Engineer: The target is a SET domain-containing protein from Spongiibacteraceae, and the site spans several strands and neighboring loops. The binder is an antibody Fv, numbered sequentially along each chain.

Target: MAKCYQVGKSEIHGKGLFARQDIAQGALLGICATRAVNEAGLHTLTMSDGSLVDVTCSLKYINHHKSLNVIYYDDFSVVALRNISAGEELLHDYGDEWP

Starting design: VH: EVQLQQSGPELVKPGASVKMSCKASGYIFLLYDMHWVKQKPGQGLEWIGFIRTVIGVTKYNEKFKGKATLTSDKSSSTAYMELSSLTSKDSAVYYCARASRKSKALPYWGQGTTLTVSS VL: DVLMTQTPLSLPVSLGDQASISCRSSQSLLGSGGNYGLEWYLQKPGQSPKLLIYKASNRFSGVPDRFSGSGSGTDFTLKISRVEAEDLGVYYCFQSFQEPYTFGGGTKLEIK

Computed backbone of the complex, before any changes:
């Protein structure tokens, strides 16, 4: 099955990830390939226990924005927060430790 | 101004079921898991479980499997808990509480729903 | 299940005293990334619990700086540097490290 996203040029930041098709709210976009790391870098997720992982697959290109439409979870899954139209940039919010 | 408004008190007979609600406002409902906690009168707190509202997946404390059922409705931003086969041991105040995205702490709580099970 | 043991069960104080509440877990609450899955809540009579401290030592938004959390491994402490009337109630520790999440038995902070 082809992935429902693709890498492209972002108006927000360098490369970005874009929906190739309409994506329904609650859909699983994918599971991140990751590598444990000791220091935060450009594509690092902070897990709930404080551990750091780099995303090593194309899901690393999801840019930060407060108008987020996807969520990363501790099991490395990426899930659609709302319906996402084909061509829309996929966005997440690193956020502060608290909302 | 995160708010969790729980349904009113319930007085029910043993053997019945009850479904209580927790209506969320002031935040994006699907972004956060909703937890449920039991407090018997004059006693401590027990974690019941949570629902991951974005996808409807649930996790339960084994003690409450078969007793509690967690659901949610994204269109009304409301989480529900149904308690079945009620006995006097189920008489308690029940809270909903919203988790943080970054930790498993519970920063926001509803006001509680009092359940009284009496013959 | 992780057992959470709070002491004392009751802590009588005078206003302005320092108060110290202990919480011990049956296993370490340290995550592999260095955070502790340990929270403190205050429940005043007739109210729902309110989050005070998360990750053992971080004050939640709006919590006065007279509250501080400390500890490591299995031993944790909540301190109140100068008790005020609005601090009275029951304090609970909570481990959020391992399911099922569990609360301590509570410590009632009350006037002598």
């Amino acid at each position: 099955m082809a992935k429902c996203y693709q890498v492209g040029k972002s108006e927000i930041h360098g490369k970005g990830l874009f929906a190739r098709q309409d994506i329904a709210q609650g859909a699983l976009l994918g599971i991140c390939a990751t590598r444990a790391v000791n220091e935060a870098g450009l594509h690092t997720l902070t897990m709930s226990d404080g551990s750091l992982v780099d995303v090593t697959c194309s899901l690393k290109y999801i840019n930060h924005h407060k108008s987020l439409n996807v969520i990363y979870y501790d099991d490395f899954s990426v899930v659609a927060l709302r319906n996402i139209s084909a061509g829309e940039e996929l966005l997440h919010d690193y956020g502060d430790e608290w909302p | 101004e995160v708010q969790l408004q729980q349904s009113g008190p319930e007085l029910v007979k043993p053997g019945a079921s009850v479904k209580m609600s927790c209506k969320a406002s002031g935040y994006i409902f699907l972004l956060y898991d909703m937890h449920w906690v039991k407090q018997k009168p004059g006693q401590g707190l027990e974690w019941i479980g949570f629902i991951r509202t974005v996808i409807g997946v649930t996790k339960y404390n084994e003690k409450f499997k078969g007793k509690a059922t967690l659901t949610s409705d994204k269109s009304s931003s409301t989480a529900y808990m149904e308690l079945s086969s009620l006995t006097s041991k189920d008489s308690a105040v029940y809270y909903c509480a919203r988790a943080s995205r970054k930790s498993k702490a519970l920063p926001y709580w509803g006001q509680g729903t009092t359940l009284t099970v009496s013959s | 299940d992780v057992l959470m043991t709070q002491t004392p069960l009751s802590l009588p104080v005078s206003l302005g005293d320092q108060a110290s509440i202990s919480c011990r877990s049956s296993q370490s609450l340290l995550g592999s990334g260095g955070n502790y899955g340990l929270e403190w809540y205050l429940q005043k009579p007739g109210q729902s619990p309110k989050l005070l401290i998360y990750k053992a030592s971080n004050r939640f938004s709006g919590v006065p700086d007279r509250f501080s959390g400390s500890g490591s491994g299995t031993d944790f402490t909540l301190k109140i540097s100068r008790v005020e009337a609005e601090d009275l109630g029951v304090y609970y520790c909570f481990q959020s490290f391992q399911e099922p999440y569990t609360f301590g038995g509570g410590t009632k902070l009350e006037i002598k």

Analyst: All structures and binding outcomes here are computed, and none comes from an experiment. Binder residues carry a VH or VL label; the others are the target's. At the start, VH R52 and VH V54 rest against Y73, a VL loop hydrogen-bonds to D49, and both chains surround W98.

Engineer: How does the first step, VH R52->E/K102->R, fare?

Analyst: It is strongly disfavored by the calculation. VH R52 lay against Y73 and VH K102 bonded to the Y94 backbone, but the variant has no reliable placement. The charge reversal may suit this acidic site poorly, though neither change is isolated.

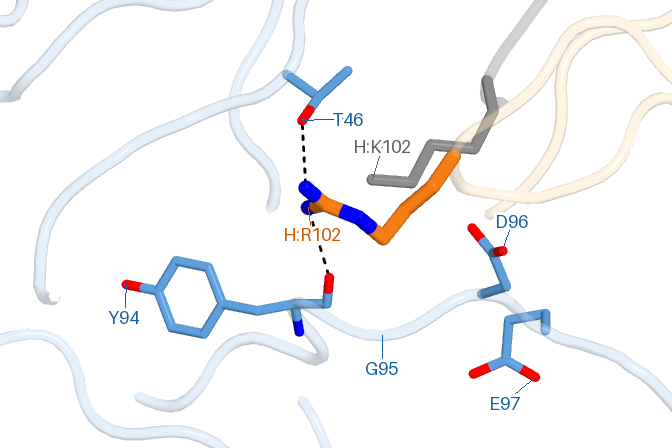
VH K102->R, old side chain gray and new orange, with target T46 and Y94 to E97 in blue. Dashes in these pictures mark polar contacts in a single prediction; the text counts only contacts that most of the models share.

Engineer: What about VH K104->R/VL N35->T/VL F60->A?

Analyst: That is predicted to diminish binding. VH R104 turns marginal contacts into a hydrogen bond with S48 and a salt bridge with D74. VL T35 still bonds to the D49 backbone but loses the packing there, and VL A60 meets P99 instead of W98. Those losses may outweigh the gains.

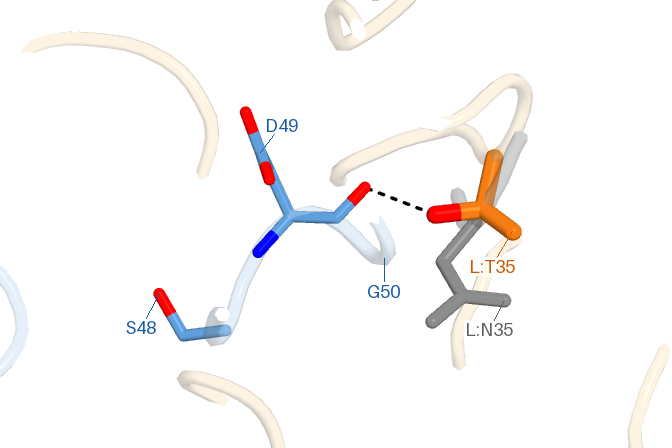
VL N35->T beside target S48, D49 and G50.

Engineer: And VL S32->T/G34->D?

Analyst: Predicted binding is greatly diminished. VL S32 hydrogen-bonded to D49 and VL G34 grazed it; the new contacts are uncertain. A carboxylate so near D49 could be repelled.

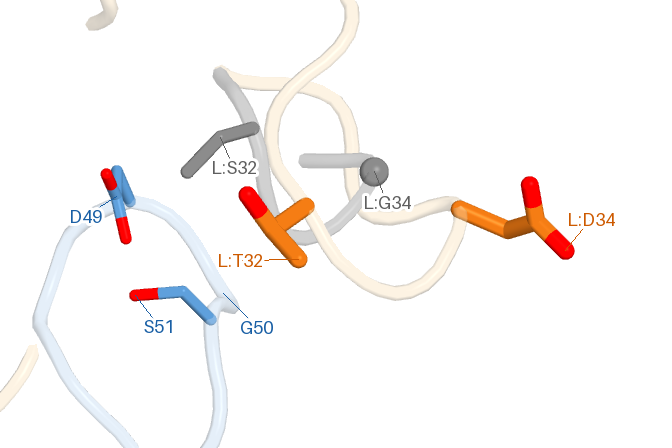
VL S32->T/G34->D with target D49, G50 and S51.

Engineer: What comes of VH I55->D/K102->H/K104->R?

Analyst: The calculation strongly favors it, making it the best design so far. VH D55 keeps G26 and adds V79, VH H102 trades the Y94 backbone bond for packing against E97, and VH R104 pairs with D74. VH R52 also gains a salt bridge to D75 and a hydrogen bond to S77, perhaps because the nearby aspartate orients it. Together these appear to outweigh the VL loop's lost bonds to D49.

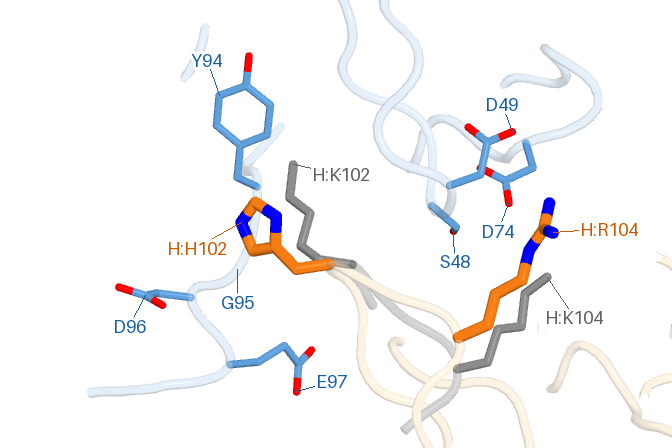
VH K102->H/K104->R among target S48, D49, D74 and Y94 to E97.

Engineer: Carrying those forward, what does VL Y54->F/F60->A do?

Analyst: Predicted binding is about level, so it is not kept. Without its hydroxyl, VL F54 loses a hydrogen bond to W98 but lies against W98 and P99. That may offset VL A60 letting go of W98.

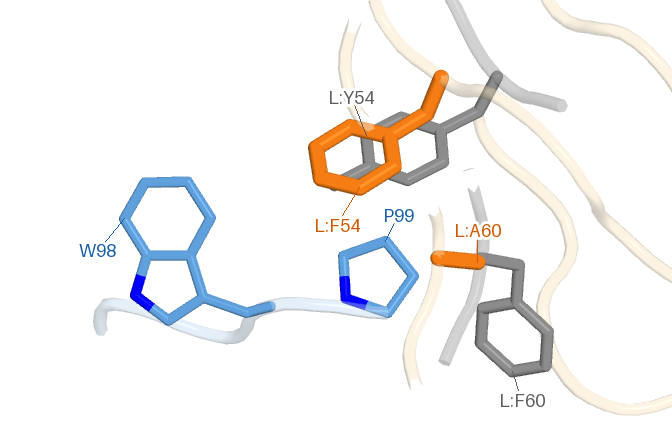
VL Y54->F/F60->A by target W98 and P99.

Engineer: How about VH L31->I/H102->S?

Analyst: It is neither favored nor disfavored. VH I31 keeps L81 but loses I71, while VH S102 stays against E97 and adds a hydrogen bond to it. The polar gain may balance the lost packing.

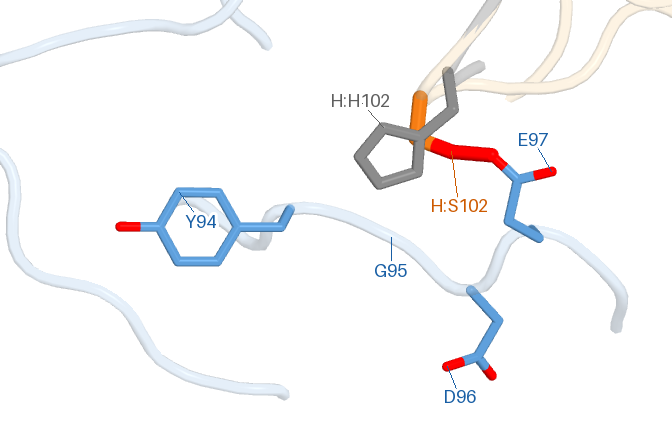
VH H102->S alongside target Y94 to E97.

Engineer: And VL S32->F/Y54->W?

Analyst: This step is predicted to diminish binding sharply. VL F32 reaches beyond S51 to A36 and L52, but VL W54 loses the tyrosine's hold on W98. The binder shifts, and VH P107 leaves W98 too. The larger rings may not fit the earlier arrangement.

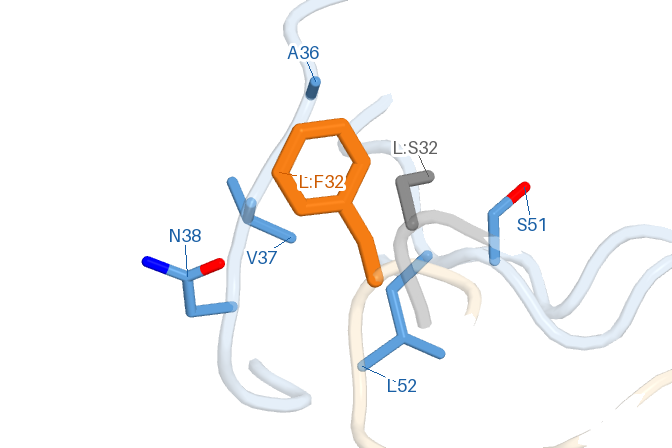
VL S32->F near target A36, V37, N38, S51 and L52.

Engineer: What happens with VH R52->K/S100->G?

Analyst: It is heavily disfavored by the calculation. VH R52 engaged Y73, D75 and S77, and VH S100 touched W98; now no dependable complex emerges. Lysine keeps the charge but lacks arginine's flat, multi-donor head, and glycine may loosen its loop. Either could be responsible.

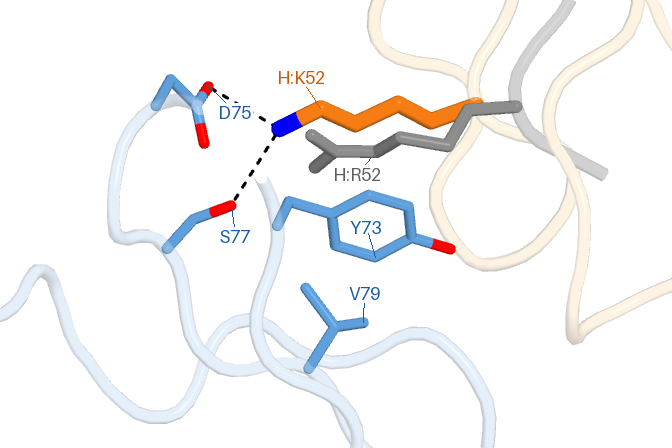
VH R52->K facing target Y73, D75, S77 and V79.

Engineer: What of VH L31->W/VH R52->L/VL G31->S?

Analyst: Binding is predicted to diminish greatly, and the new contacts cannot be trusted. Leucine cannot replace the polar bonds of VH R52, and tryptophan may crowd I71 and L81, where VH L31 sat. VL G31 only skimmed D49.

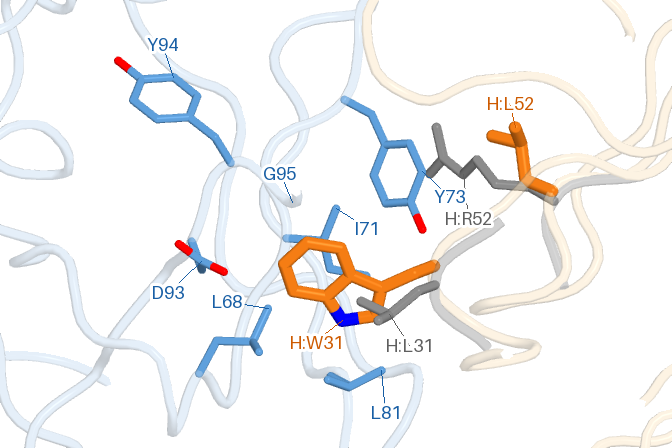
VH L31->W/R52->L laid onto the earlier pose, with target residues including I71, Y73 and L81.

Engineer: How does VH I28->D/VL N35->T do?

Analyst: It is predicted to boost binding, and both changes are kept. VH D28 just brushes L81, where isoleucine had no stable contact, and VL T35 grazes D49 and G50 as asparagine did. The contacts don't explain the gain.

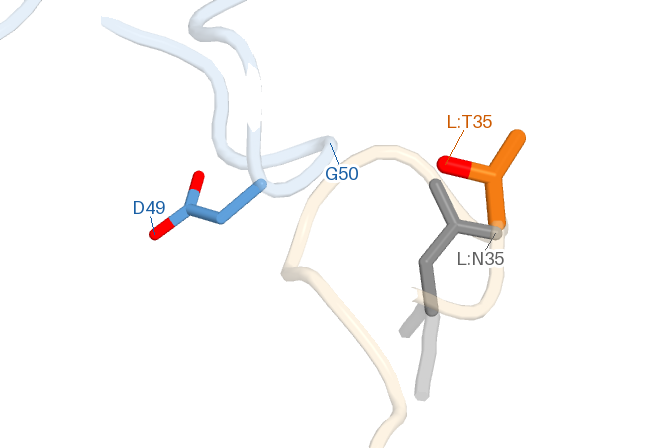
VL N35->T next to target D49 and G50.

Engineer: From there, VH D33->N/VH R52->Q/VL F97->M?

Analyst: The calculation strongly disfavors it. VH Q52 still lies against Y73 but loses D75 and S77, and VH H102 loses backbone bonds to Y94 and G95. VH N33 still grazes Y73, and VL M97 keeps D49. This suggests that packing alone cannot replace the arginine's polar bonds.

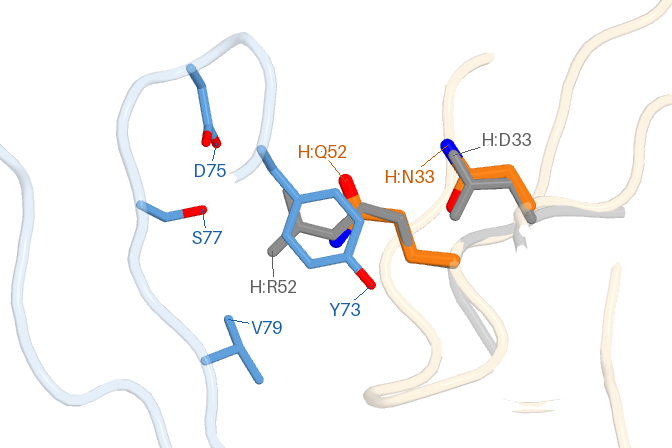
VH R52->Q/D33->N with target Y73, D75, S77 and V79.

Engineer: And VH Y32->K/H102->P?

Analyst: This is favored by the calculation and becomes the best design so far. VH K32 gives up packing on E97 and only grazes D96. VH P102 exchanges the bonds to Y94 and G95 for light contact there and along T46 to S48. Meanwhile VH R101 gains a backbone-to-backbone bond with D96, and VL S32 bonds to the V37 backbone. Proline may preshape the loop, and lysine may suit the acidic surroundings, but their effects are not separated.

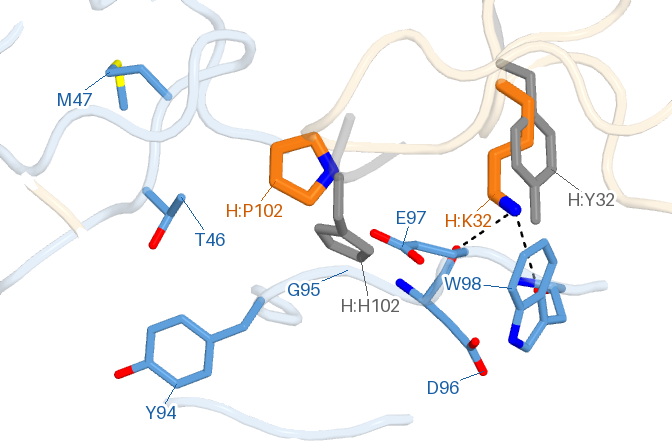
VH H102->P/Y32->K amid target T46, M47 and Y94 to W98.

Engineer: On that design, what does VH G26->N/R104->F give?

Analyst: Predicted binding is essentially unchanged. VH position 26 has no lasting contact either way. VH F104 keeps S48 but loses the D74 salt bridge, which suggests that bridge is dispensable.

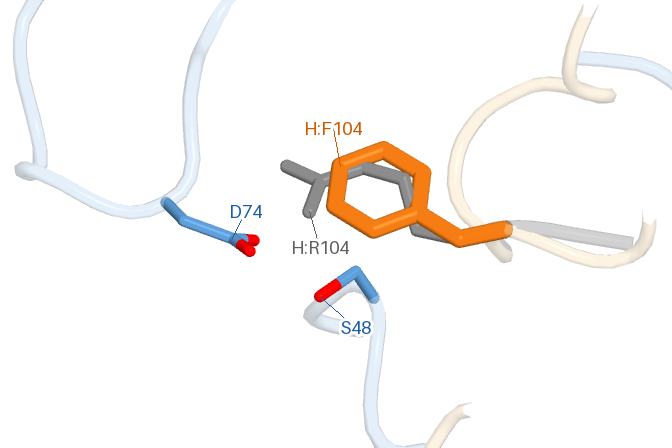
VH R104->F by target S48 and D74.

Engineer: What about VH S100->H/R104->S?

Analyst: The calculation shows no clear preference. VH H100 packs and hydrogen-bonds with D96 and W98, where serine had no steady partner. VH S104 loses D74 and nearly leaves S48, so the effects may cancel.

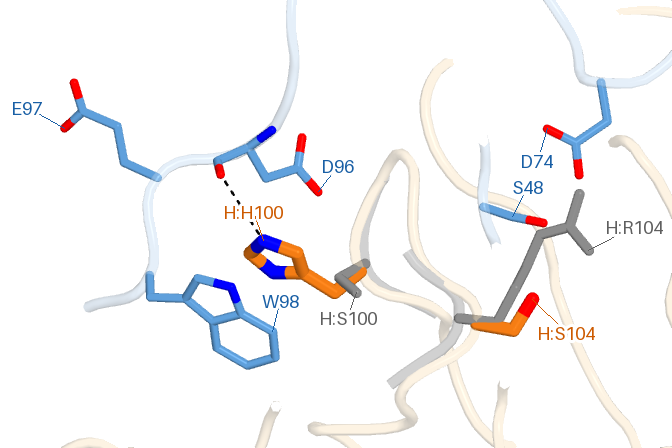
VH S100->H/R104->S with target S48, D74 and D96 to W98.

Engineer: And VH D55->M/S103->Y?

Analyst: That is predicted to diminish binding steeply. VH M55 keeps V79, and VH Y103 presses more fully against S48, but VH R52 loses its bonds to D75 and S77. This fits the aspartate supporting the arginine, although tyrosine's bulk may also matter.

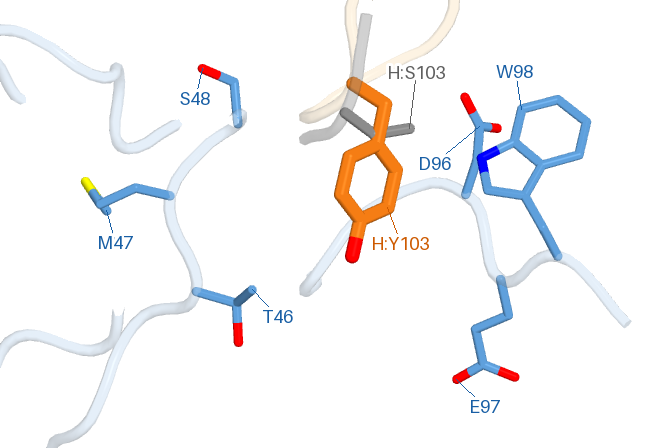
VH S103->Y near target T46 to S48 and D96 to W98.

Engineer: How does VH D33->E/D55->I/R104->P fare?

Analyst: It is disfavored by the calculation. VH E33 still only skims Y73, VH I55 meets G26 instead of V79, and VH P104 keeps S48 without D74. VH V54 loses its bond to Q25. Again, removing the aspartate coincides with VH R52 releasing D75 and S77.

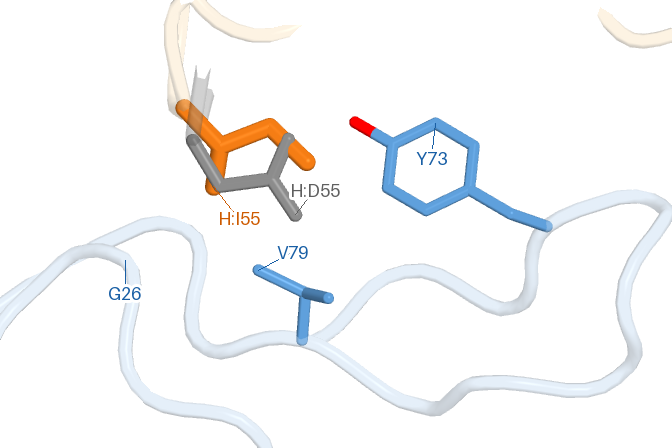
VH D55->I beside target G26, Y73 and V79.

Engineer: What follows from VH S103->T/VL Y54->K?

Analyst: Expected binding holds about steady. VH T103 grazes S48 as serine did. VL K54 leaves W98 for a salt bridge with E97, while VH P107 and VL F60 also lose W98. New charge pairing may compensate for the lost packing.

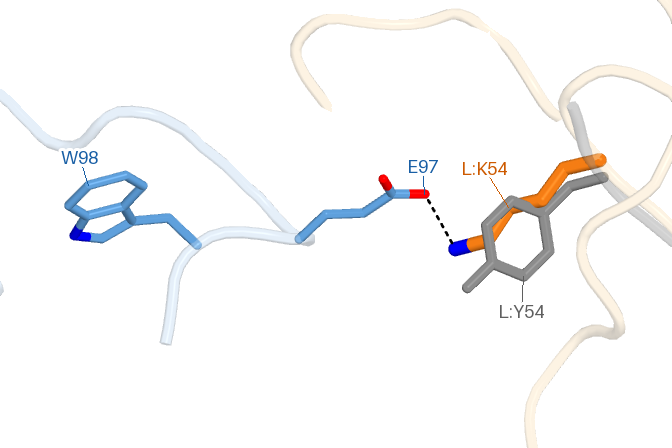
VL Y54->K with target E97 and W98.

Engineer: And VH R101->S/VH S103->L/VL Y54->K?

Analyst: It is predicted neither to boost nor to diminish binding. VH S101 loses I71 and D93 but keeps the backbone bond to D96, which needs no long side chain. VH L103 adds packing against S48 and E97, possibly compensating, while VL K54 leaves W98 and scarcely reaches E97.

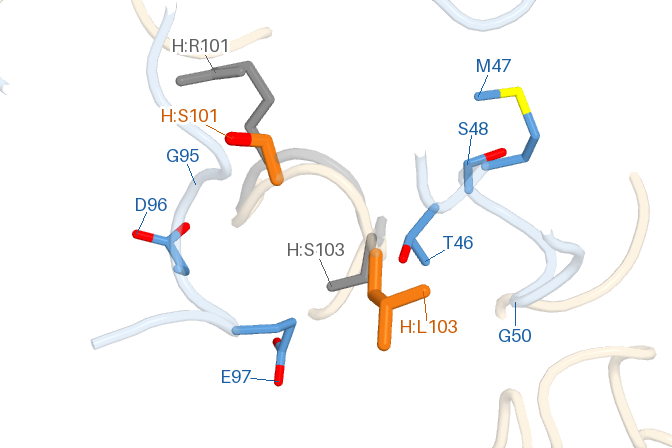
VH R101->S/S103->L among target T46 to S48, G50 and G95 to E97.

Engineer: Which design is best overall?

Analyst: The one from step twelve, strongly favored over the start by the calculation. It carries VH I28->D/Y32->K/I55->D/K102->P/K104->R and VL N35->T.

Final design: VH: EVQLQQSGPELVKPGASVKMSCKASGYDFLLKDMHWVKQKPGQGLEWIGFIRTVDGVTKYNEKFKGKATLTSDKSSSTAYMELSSLTSKDSAVYYCARASRPSRALPYWGQGTTLTVSS VL: DVLMTQTPLSLPVSLGDQASISCRSSQSLLGSGGTYGLEWYLQKPGQSPKLLIYKASNRFSGVPDRFSGSGSGTDFTLKISRVEAEDLGVYYCFQSFQEPYTFGGGTKLEIK

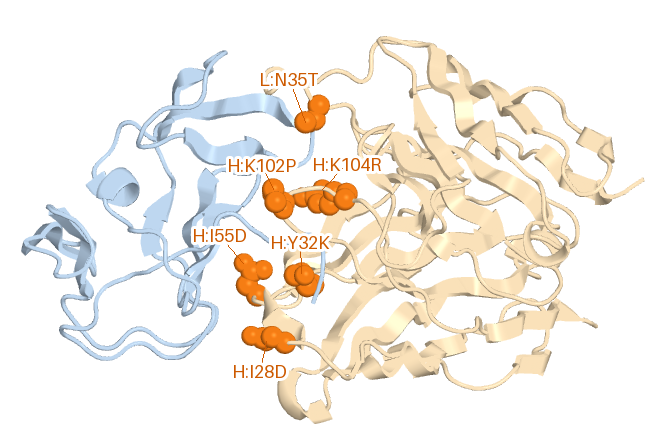
The whole final complex, target pale blue and binder pale orange, with side chains that differ from the start as orange spheres.

Engineer: So what does this target want from a binder?

Analyst: The predictions favor arginine at VH 52, lying against Y73 and bonding to D75 and S77, with aspartate at VH 55 as its likely support. Every step replacing either is disfavored, though always alongside other changes. Nonpolar VH L31 and VH V54 cover I71, Y73, V79 and L81. VH R101 pairs its backbone with D96, with proline accepted next door, while VH 104 tolerates quite different side chains.

W98 sits among nonpolar and aromatic partners: VH P107, VL L51, VL Y54 and VL F60. Some of that packing appears tradable for other contacts, without a net gain. The predictions favor keeping VL 31 to 34 small and uncharged, and they argue against added bulk or negative charge there, tryptophan at VH 31 or VL 54, and above all disturbing VH R52.